Reading a Minibinder Interface on a Pentapeptide Repeat Protein, Change by Change

The target is a pentapeptide repeat-containing protein from Gammaproteobacteria, possibly one domain of it, and the binder is a helical minibinder of 94 residues.

Target sequence: SDLAGGDFRGLDLRLLDAARVDFSDAYFRGADLRGVDLREARLEGASLAHAQISGTYFPLRLAPDEIRMSVNFGTRLRYLPEP

Starting binder sequence: SEEVLKKIEETLDKIDEVQKERGDEKLAKLLKELKKYAKKFVETKDEEVKEIALDTFEEISTEIYDNFRGNEEMMKLLKELKDLVDELDKENNN

The predicted pose of the binder on its target:
Amino acid sequence: SDLAGGDFRGLDLRLLDAARVDFSDAYFRGADLRGVDLREARLEGASLAHAQISGTYFPLRLAPDEIRMSVNFGTRLRYLPEP
Amino acid sequence: SEEVLKKIEETLDKIDEVQKERGDEKLAKLLKELKKYAKKFVETKDEEVKEIALDTFEEISTEIYDNFRGNEEMMKLLKELKDLVDELDKENNN
């Protein structure tokens, strides 16, 4: 699925099936993502400001600091460079 | 509130002074936009204007993190701005 640039701010997404969904540049400010498996989703450029992420699984290419900055400040997520 | 707005404006001015060392024109424009939309939100209480202000703050945060994250003064100012923007956001949702 292609949901790039989508507006998910404030939504309860706990039942979301995110496998292979493209959330590039999407807005998740205040969204509830607890327990959601995002490991197979694309999240480059997405913003997580104040999102609830307890138990959320993120793609391995997103460093913990990128996730923390995005949750706290809304910074757009950046993937680690490919080897 | 007008007190929070004044503090936001002061913090934005300090961030602008720091960014001038590099001449980051994108950041300078974003700072002016946040000042504009924060003032408009305080004046009108329009929630759509608040959403624009919050989006602008997130773009400011991205630009600072990308280009200034090794600058301790700038990161401290960003934290101060975040706390003030969060305070402004809460005043209308309470």

The site combines target helix residues D65, E66, M69, N72 and F73 with loop residues R9, R29, S47, A49, H50, G74, T75, R76 and R78. Binder helix 3 supplies most contacts. Its E51, D55 and E58 form salt bridges, attractions between opposite charges, with target arginines, while L54, F57 and Y65 pack against the surface. Helix 4 adds L78, K82 and D86. What this document calls a binding effect is a model's computed estimate, as are the structures; nothing here has been measured. Each candidate is compared with the reference, the best design so far, which at first is the starting binder.

What happens when three helix 3 residues change together: E to R at position 58, E to W at position 59, and Y to F at position 65?

Prediction: the candidate is a poorer predicted binder, and the reference stays. E58 had paired with target R29 and hydrogen-bonded to target S47; R58 instead sits near target R9 and R76, which share its positive charge. W59 packs on target R76 where E59 had a salt bridge, and F65 trades contact with target E66 and T75 for F73. The whole pose shifts, so the three effects cannot be separated, but like charges meeting at position 58 probably hurt.

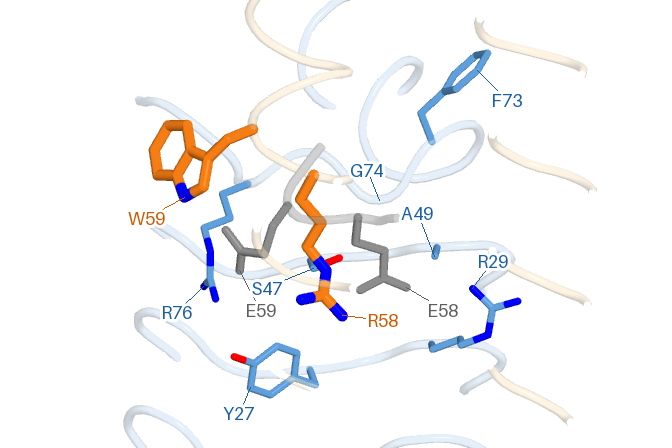
Binder changes E58R and E59W, with the old side chains in gray, the new ones in orange, and target residues including R29, S47, G74 and R76 in blue. These views use one predicted model apiece and draw its polar contacts as dashes; the text follows the consensus of the predictions, so the two can differ.

Next, still in helix 3, what do E to A at position 59 and D to Q at position 66 do?

Prediction: computed binding is essentially unchanged, and the reference stays. A59 loses the salt bridge to target R76 and has no steady contact of its own. Q66 gives up the salt bridge to target R78 but still packs against it. Two salt bridges vanish at little modelled cost, perhaps because neither contributes much here.

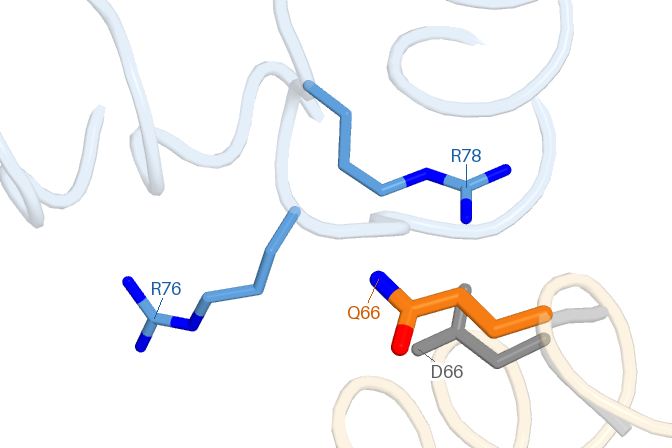
Binder change D66Q, shown near target R76 and R78.

What if S becomes A at position 61 in helix 3, and D becomes K at position 86 in helix 4?

Prediction: the modelled interaction gets weaker, and neither change is kept. S61 had hydrogen-bonded to the backbone of target F73; A61, with no polar group in its side chain, only grazes target F73 and T75. D86 had hydrogen-bonded to target H50, and K86 finds no steady partner. Binder K82 also loses its packing on target N72. Losing polar contacts is a likely cause, though the shares of the two changes are unknown.

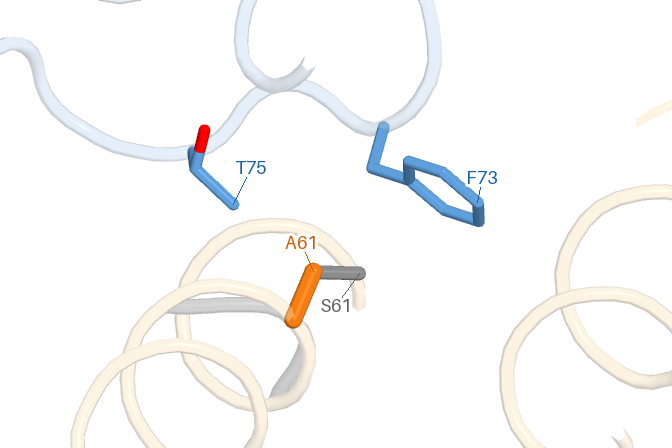
Binder change S61A, shown beside target F73 and T75.

How does the binder fare with F for E at position 51 and S for L at position 54, both in helix 3?

Prediction: predicted affinity falls sharply, and the reference stands. E51 had bridged target R9 and R29, and L54 had packed on R29. The model finds no dependable placement for this candidate, so its new contacts cannot be read. One plausible reason is that F51 carries no charge to offer those arginines.

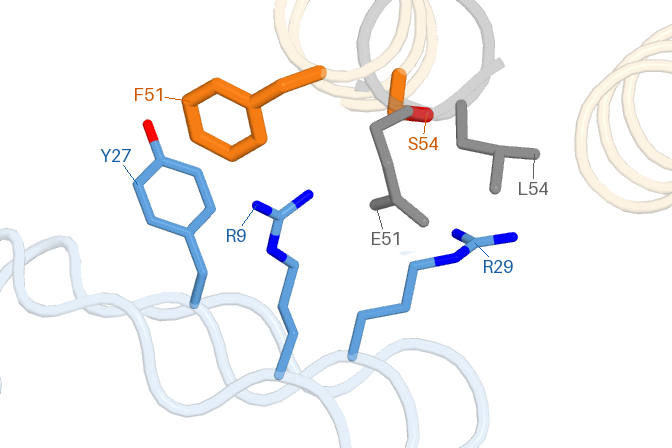
Binder changes E51F and L54S, with target R9, Y27 and R29.

Consider another helix 3 pair: E to A at position 51 and E to W at position 58. Does the model favor it?

Prediction: no, it is much less likely to bind, by the model, and the reference is kept. Both original residues had salt bridges with target R29, and E51 also reached target R9. Again no reliable pose emerges, so the replacements' contacts stay unknown. Removing two negative charges facing arginines probably matters.

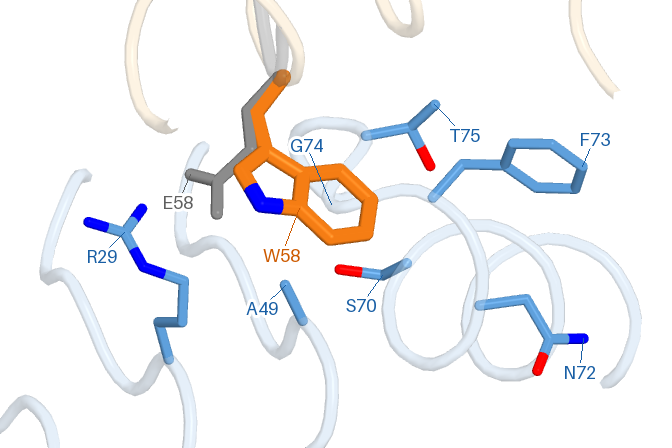
Binder change E58W, laid onto the earlier design's pose, with target residues including R29, A49, F73 and G74.

What follows from D to N at position 66 in helix 3, together with K to Q at position 79 in helix 4?

Prediction: computed binding goes up, so N66 and Q79 both enter the reference. D66 had a salt bridge with target R78; N66 replaces it with a hydrogen bond and also packs on that arginine. Position 79 merely grazes target F73 before and after. Binder Y65 gains a hydrogen bond to target E66. The uncharged, polar N66 seems to suit R78 well, but the two changes were not tested apart.

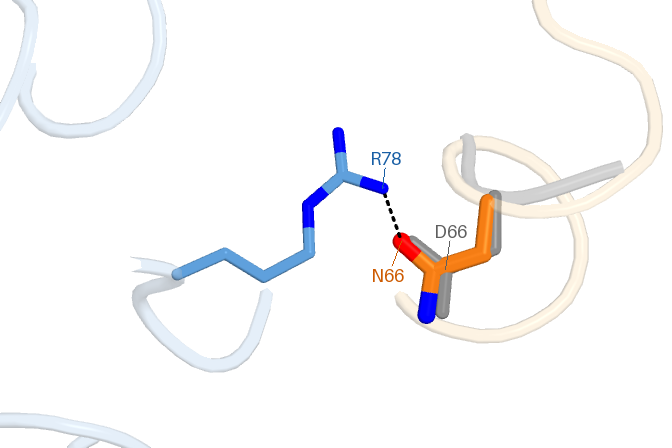
Binder change D66N, shown beside target R78.

From this new reference, what do E to K at position 58, Y to R at position 65 and D to G at position 86 do?

Prediction: the modelled interaction gets far weaker, and the reference holds. The old residues matter in different ways: E58 pairs with target R29, Y65 packs on target E66, M69 and T75, and D86 hydrogen-bonds to target H50. With no trustworthy pose, none of the replacements can be assigned contacts. K58 would put a positive charge where a negative one had faced an arginine, a likely part of the problem.

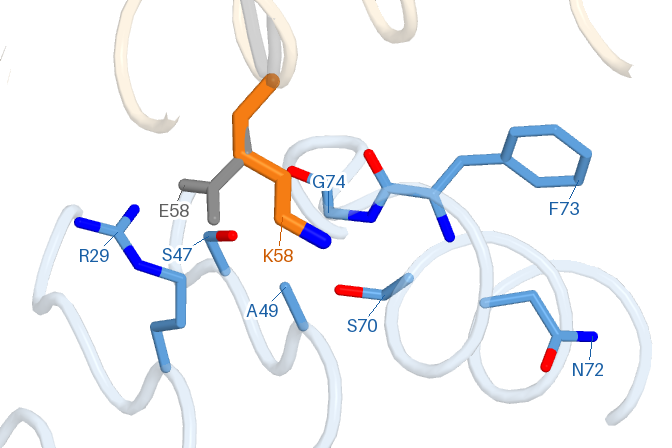
Binder change E58K, laid onto the earlier design's pose, with target residues including R29, S47, A49 and G74.

Can helix 3 take R in place of E at position 51 and M in place of F at position 57?

Prediction: this is a poorer predicted binder, and the reference remains. E51 had bridged target R9 and R29, and its backbone had hydrogen-bonded to R29. R51 finds a new salt bridge with target D7 but sits close to the like-charged R9. M57 loses the steady packing F57 had on target F73, although binder Q79 now packs there. The reversed charge at position 51 probably outweighs the new bridge.

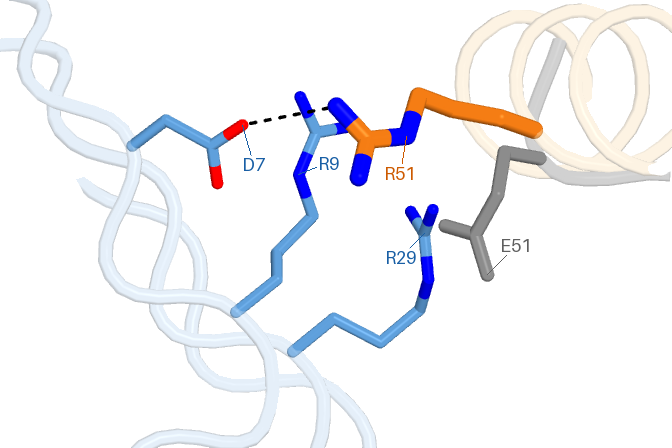
Binder change E51R, with target D7, R9 and R29.

What about S for E at position 58 and I for N at position 66?

Prediction: predicted affinity falls, and both changes are dropped. S58 hydrogen-bonds to the backbone of target G74 and packs on it, but has no charge for target R29. I66 still packs on target R78, without the hydrogen bond N66 made. Elsewhere, binder D55 loses its salt bridge with target R29, T62 its packing on target R76, and Y65 its hydrogen bond to target E66. Less charge and polarity facing arginines is the likeliest theme.

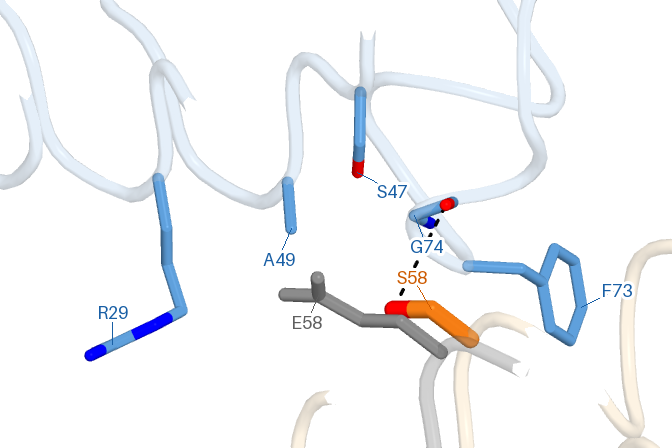
Binder change E58S, with target R29, S47, A49, F73 and G74.

What is the effect of E to D at position 59 combined with Y to W at position 65?

Prediction: the candidate is more likely to bind, by the model, and both changes join the reference. D59 keeps the salt bridge to target R76. W65 keeps the hydrogen bond to target E66 and the packing on M69 and T75, and now packs on target D65 too. Binder R69 also gains a salt bridge with target E66. The larger aromatic side chain may explain the gain, though D59 came with it.

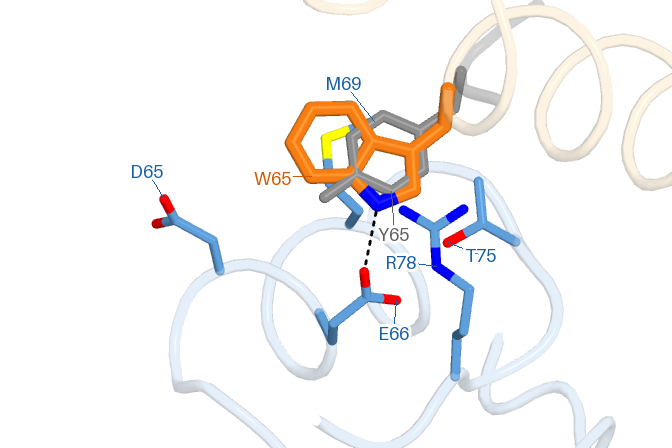
Binder change Y65W, with target D65, E66, M69, T75 and R78.

Now three scattered positions: Q to R at 19 in helix 1, F to Y at 68 in a loop, and K to A at 76 in helix 4. What do they change?

Prediction: computed binding stays about level, and the reference is untouched. None of these residues has a steady target contact before or after, which fits the flat result.

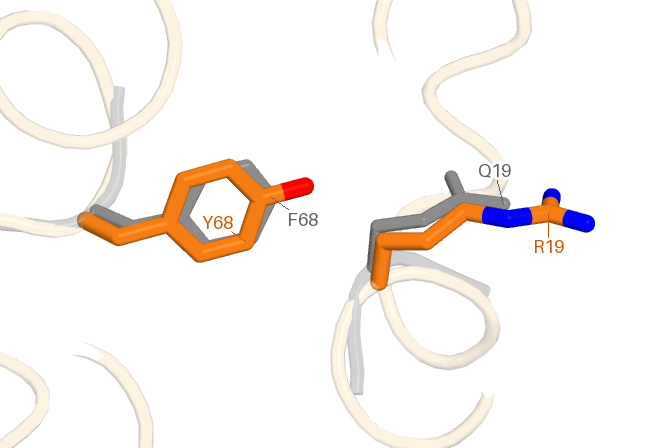
Binder changes Q19R and F68Y, with no target residue close enough to be drawn.

How does the model judge E to T at position 58, N back to D at position 66, and L to F at position 78 in helix 4?

Prediction: it expects much weaker binding, and the reference stays. E58 had its salt bridge with target R29, N66 its hydrogen bond to target R78, and L78 its packing on target F73. The model gives no reliable pose to show what replaces them. T58 lacks the charge that suited R29, a probable contributor, but the three changes remain entangled.

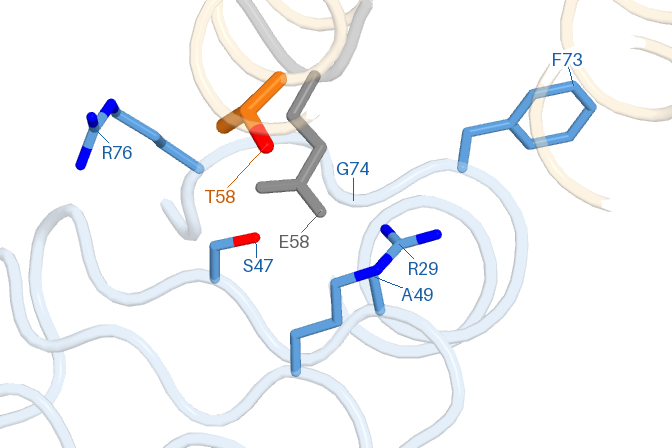
Binder change E58T, with target residues including R29, S47, G74 and R76.

What do K to R at position 29 in helix 2, E to F at position 63 in helix 3, and R to A at position 69 in a loop do together?

Prediction: the modelled interaction gets stronger, and all three changes are carried forward. Binder positions 29 and 63 have no steady target contact before or after. R69 had a salt bridge with target E66 but also sat near the like-charged target R78; A69 touches nothing steadily. Relief from that repulsion may help, yet the contacts do not settle which change matters.

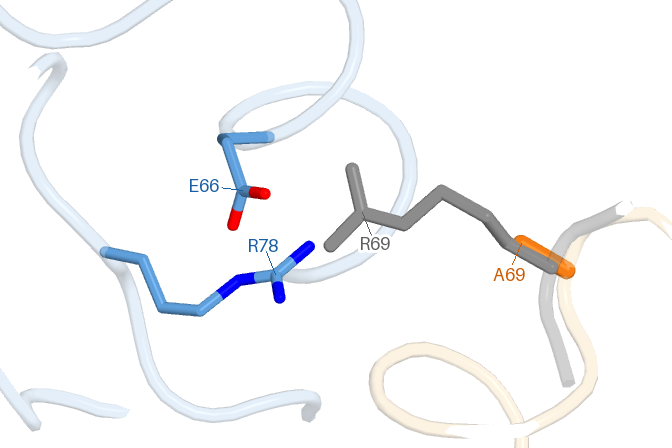
Binder change R69A, with target E66 and R78.

Would D for E at position 51 and V for L at position 54 suit helix 3?

Prediction: the pair is less likely to bind, by the model, so the reference stays. D51 keeps the negative charge but only skims target R9, losing both salt bridges, while V54 still packs on target R29. Binder D89 gains a salt bridge with R29, but D55 loses its own and E58 its packing there. The shorter D51 side chain probably reaches the arginines less well.

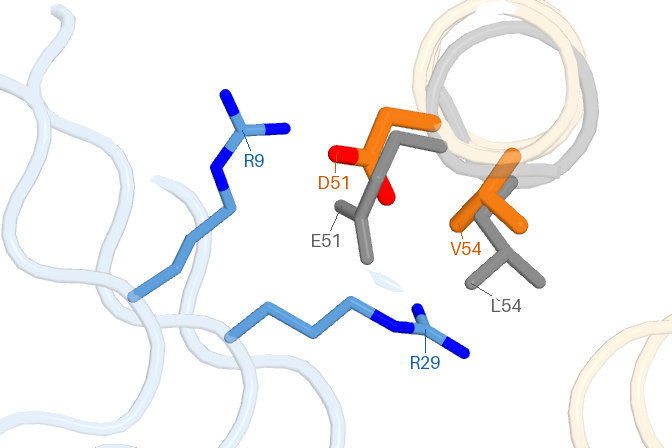
Binder changes E51D and L54V, with target R9 and R29.

What if W becomes Q at position 65 in helix 3 and K becomes F at position 82 in helix 4?

Prediction: predicted affinity drops steeply, and the reference is kept. W65 had packed on target D65, M69 and T75 and hydrogen-bonded to E66; K82 had packed on target N72 and F73. No dependable pose appears for the candidate. Q65 has no aromatic ring to cover that surface, a plausible reason, though F82 may share the blame.

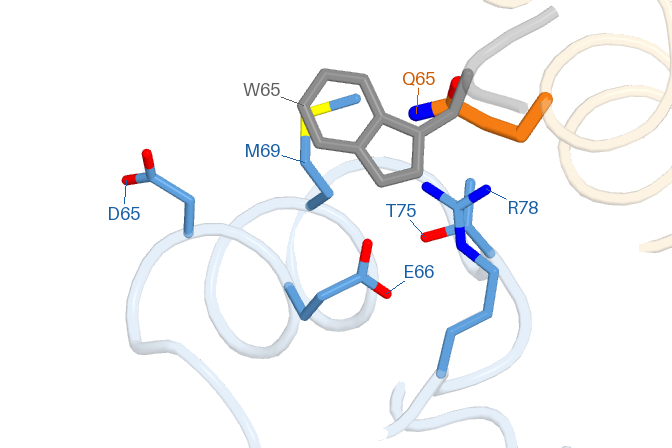
Binder change W65Q, with target D65, E66, M69, T75 and R78.

And what of two helix 4 changes, K to A at position 76 and D to N at position 83?

Prediction: the computed result is nearly the same, and the reference does not move. Neither position has a steady target contact in either version, so little effect is unsurprising.

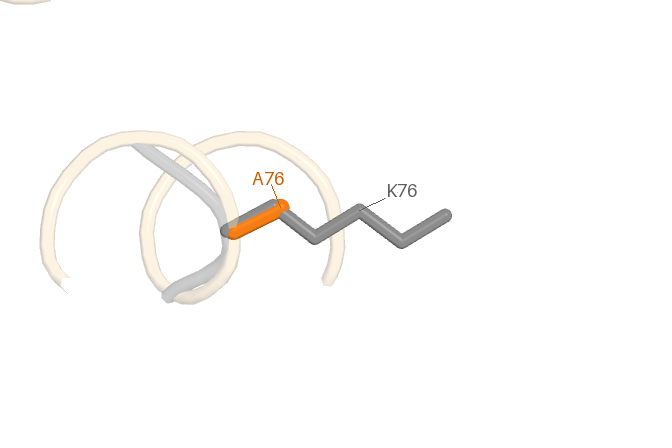
Binder change K76A, with no target residue close enough to be drawn.

The overall best is therefore the reference carrying K29R, E59D, E63F, Y65W, D66N, R69A and K79Q. It is a far better predicted binder than the starting design.

Final binder sequence: SEEVLKKIEETLDKIDEVQKERGDEKLARLLKELKKYAKKFVETKDEEVKEIALDTFEDISTFIWNNFAGNEEMMKLLQELKDLVDELDKENNN

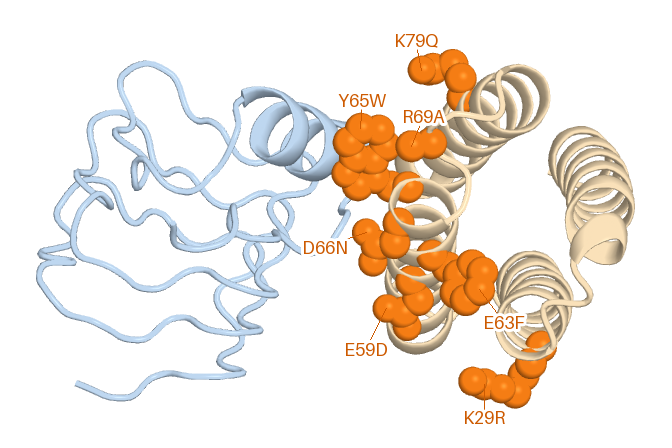
The whole final complex, with the target in pale blue, the binder in pale orange, and side chains that differ from the start as orange spheres.

What does this target want from a binder? The predictions favor negative charge facing its arginines. At binder position 51, E bridges target R9 and R29, and F, A, R and even the shorter D all came with weaker predictions. At position 58, E serves target R29 and S47; R, W, K, S and T all accompanied losses. Every one of those candidates carried other changes too, so the pattern is suggestive, not proof.

Position 65 favors a large aromatic side chain that can also hydrogen-bond to target E66: W came with a gain, while F, R and Q came with losses. At position 66, a polar, uncharged N suits target R78, whereas Q came out level with the original D, and I accompanied a loss. Keeping S61 and D86 for their hydrogen bonds, and L54, F57, L78 and K82 for packing, is sensible but less certain, since each was tested only alongside other changes.

The predictions advise against placing positive charge near target R9, R29 or R76, and against trading E51 or E58 for neutral residues. Position 59 looks more forgiving: A came with no clear change. Positions without target contact, such as 19, 68, 76 and 83, offered no visible gain.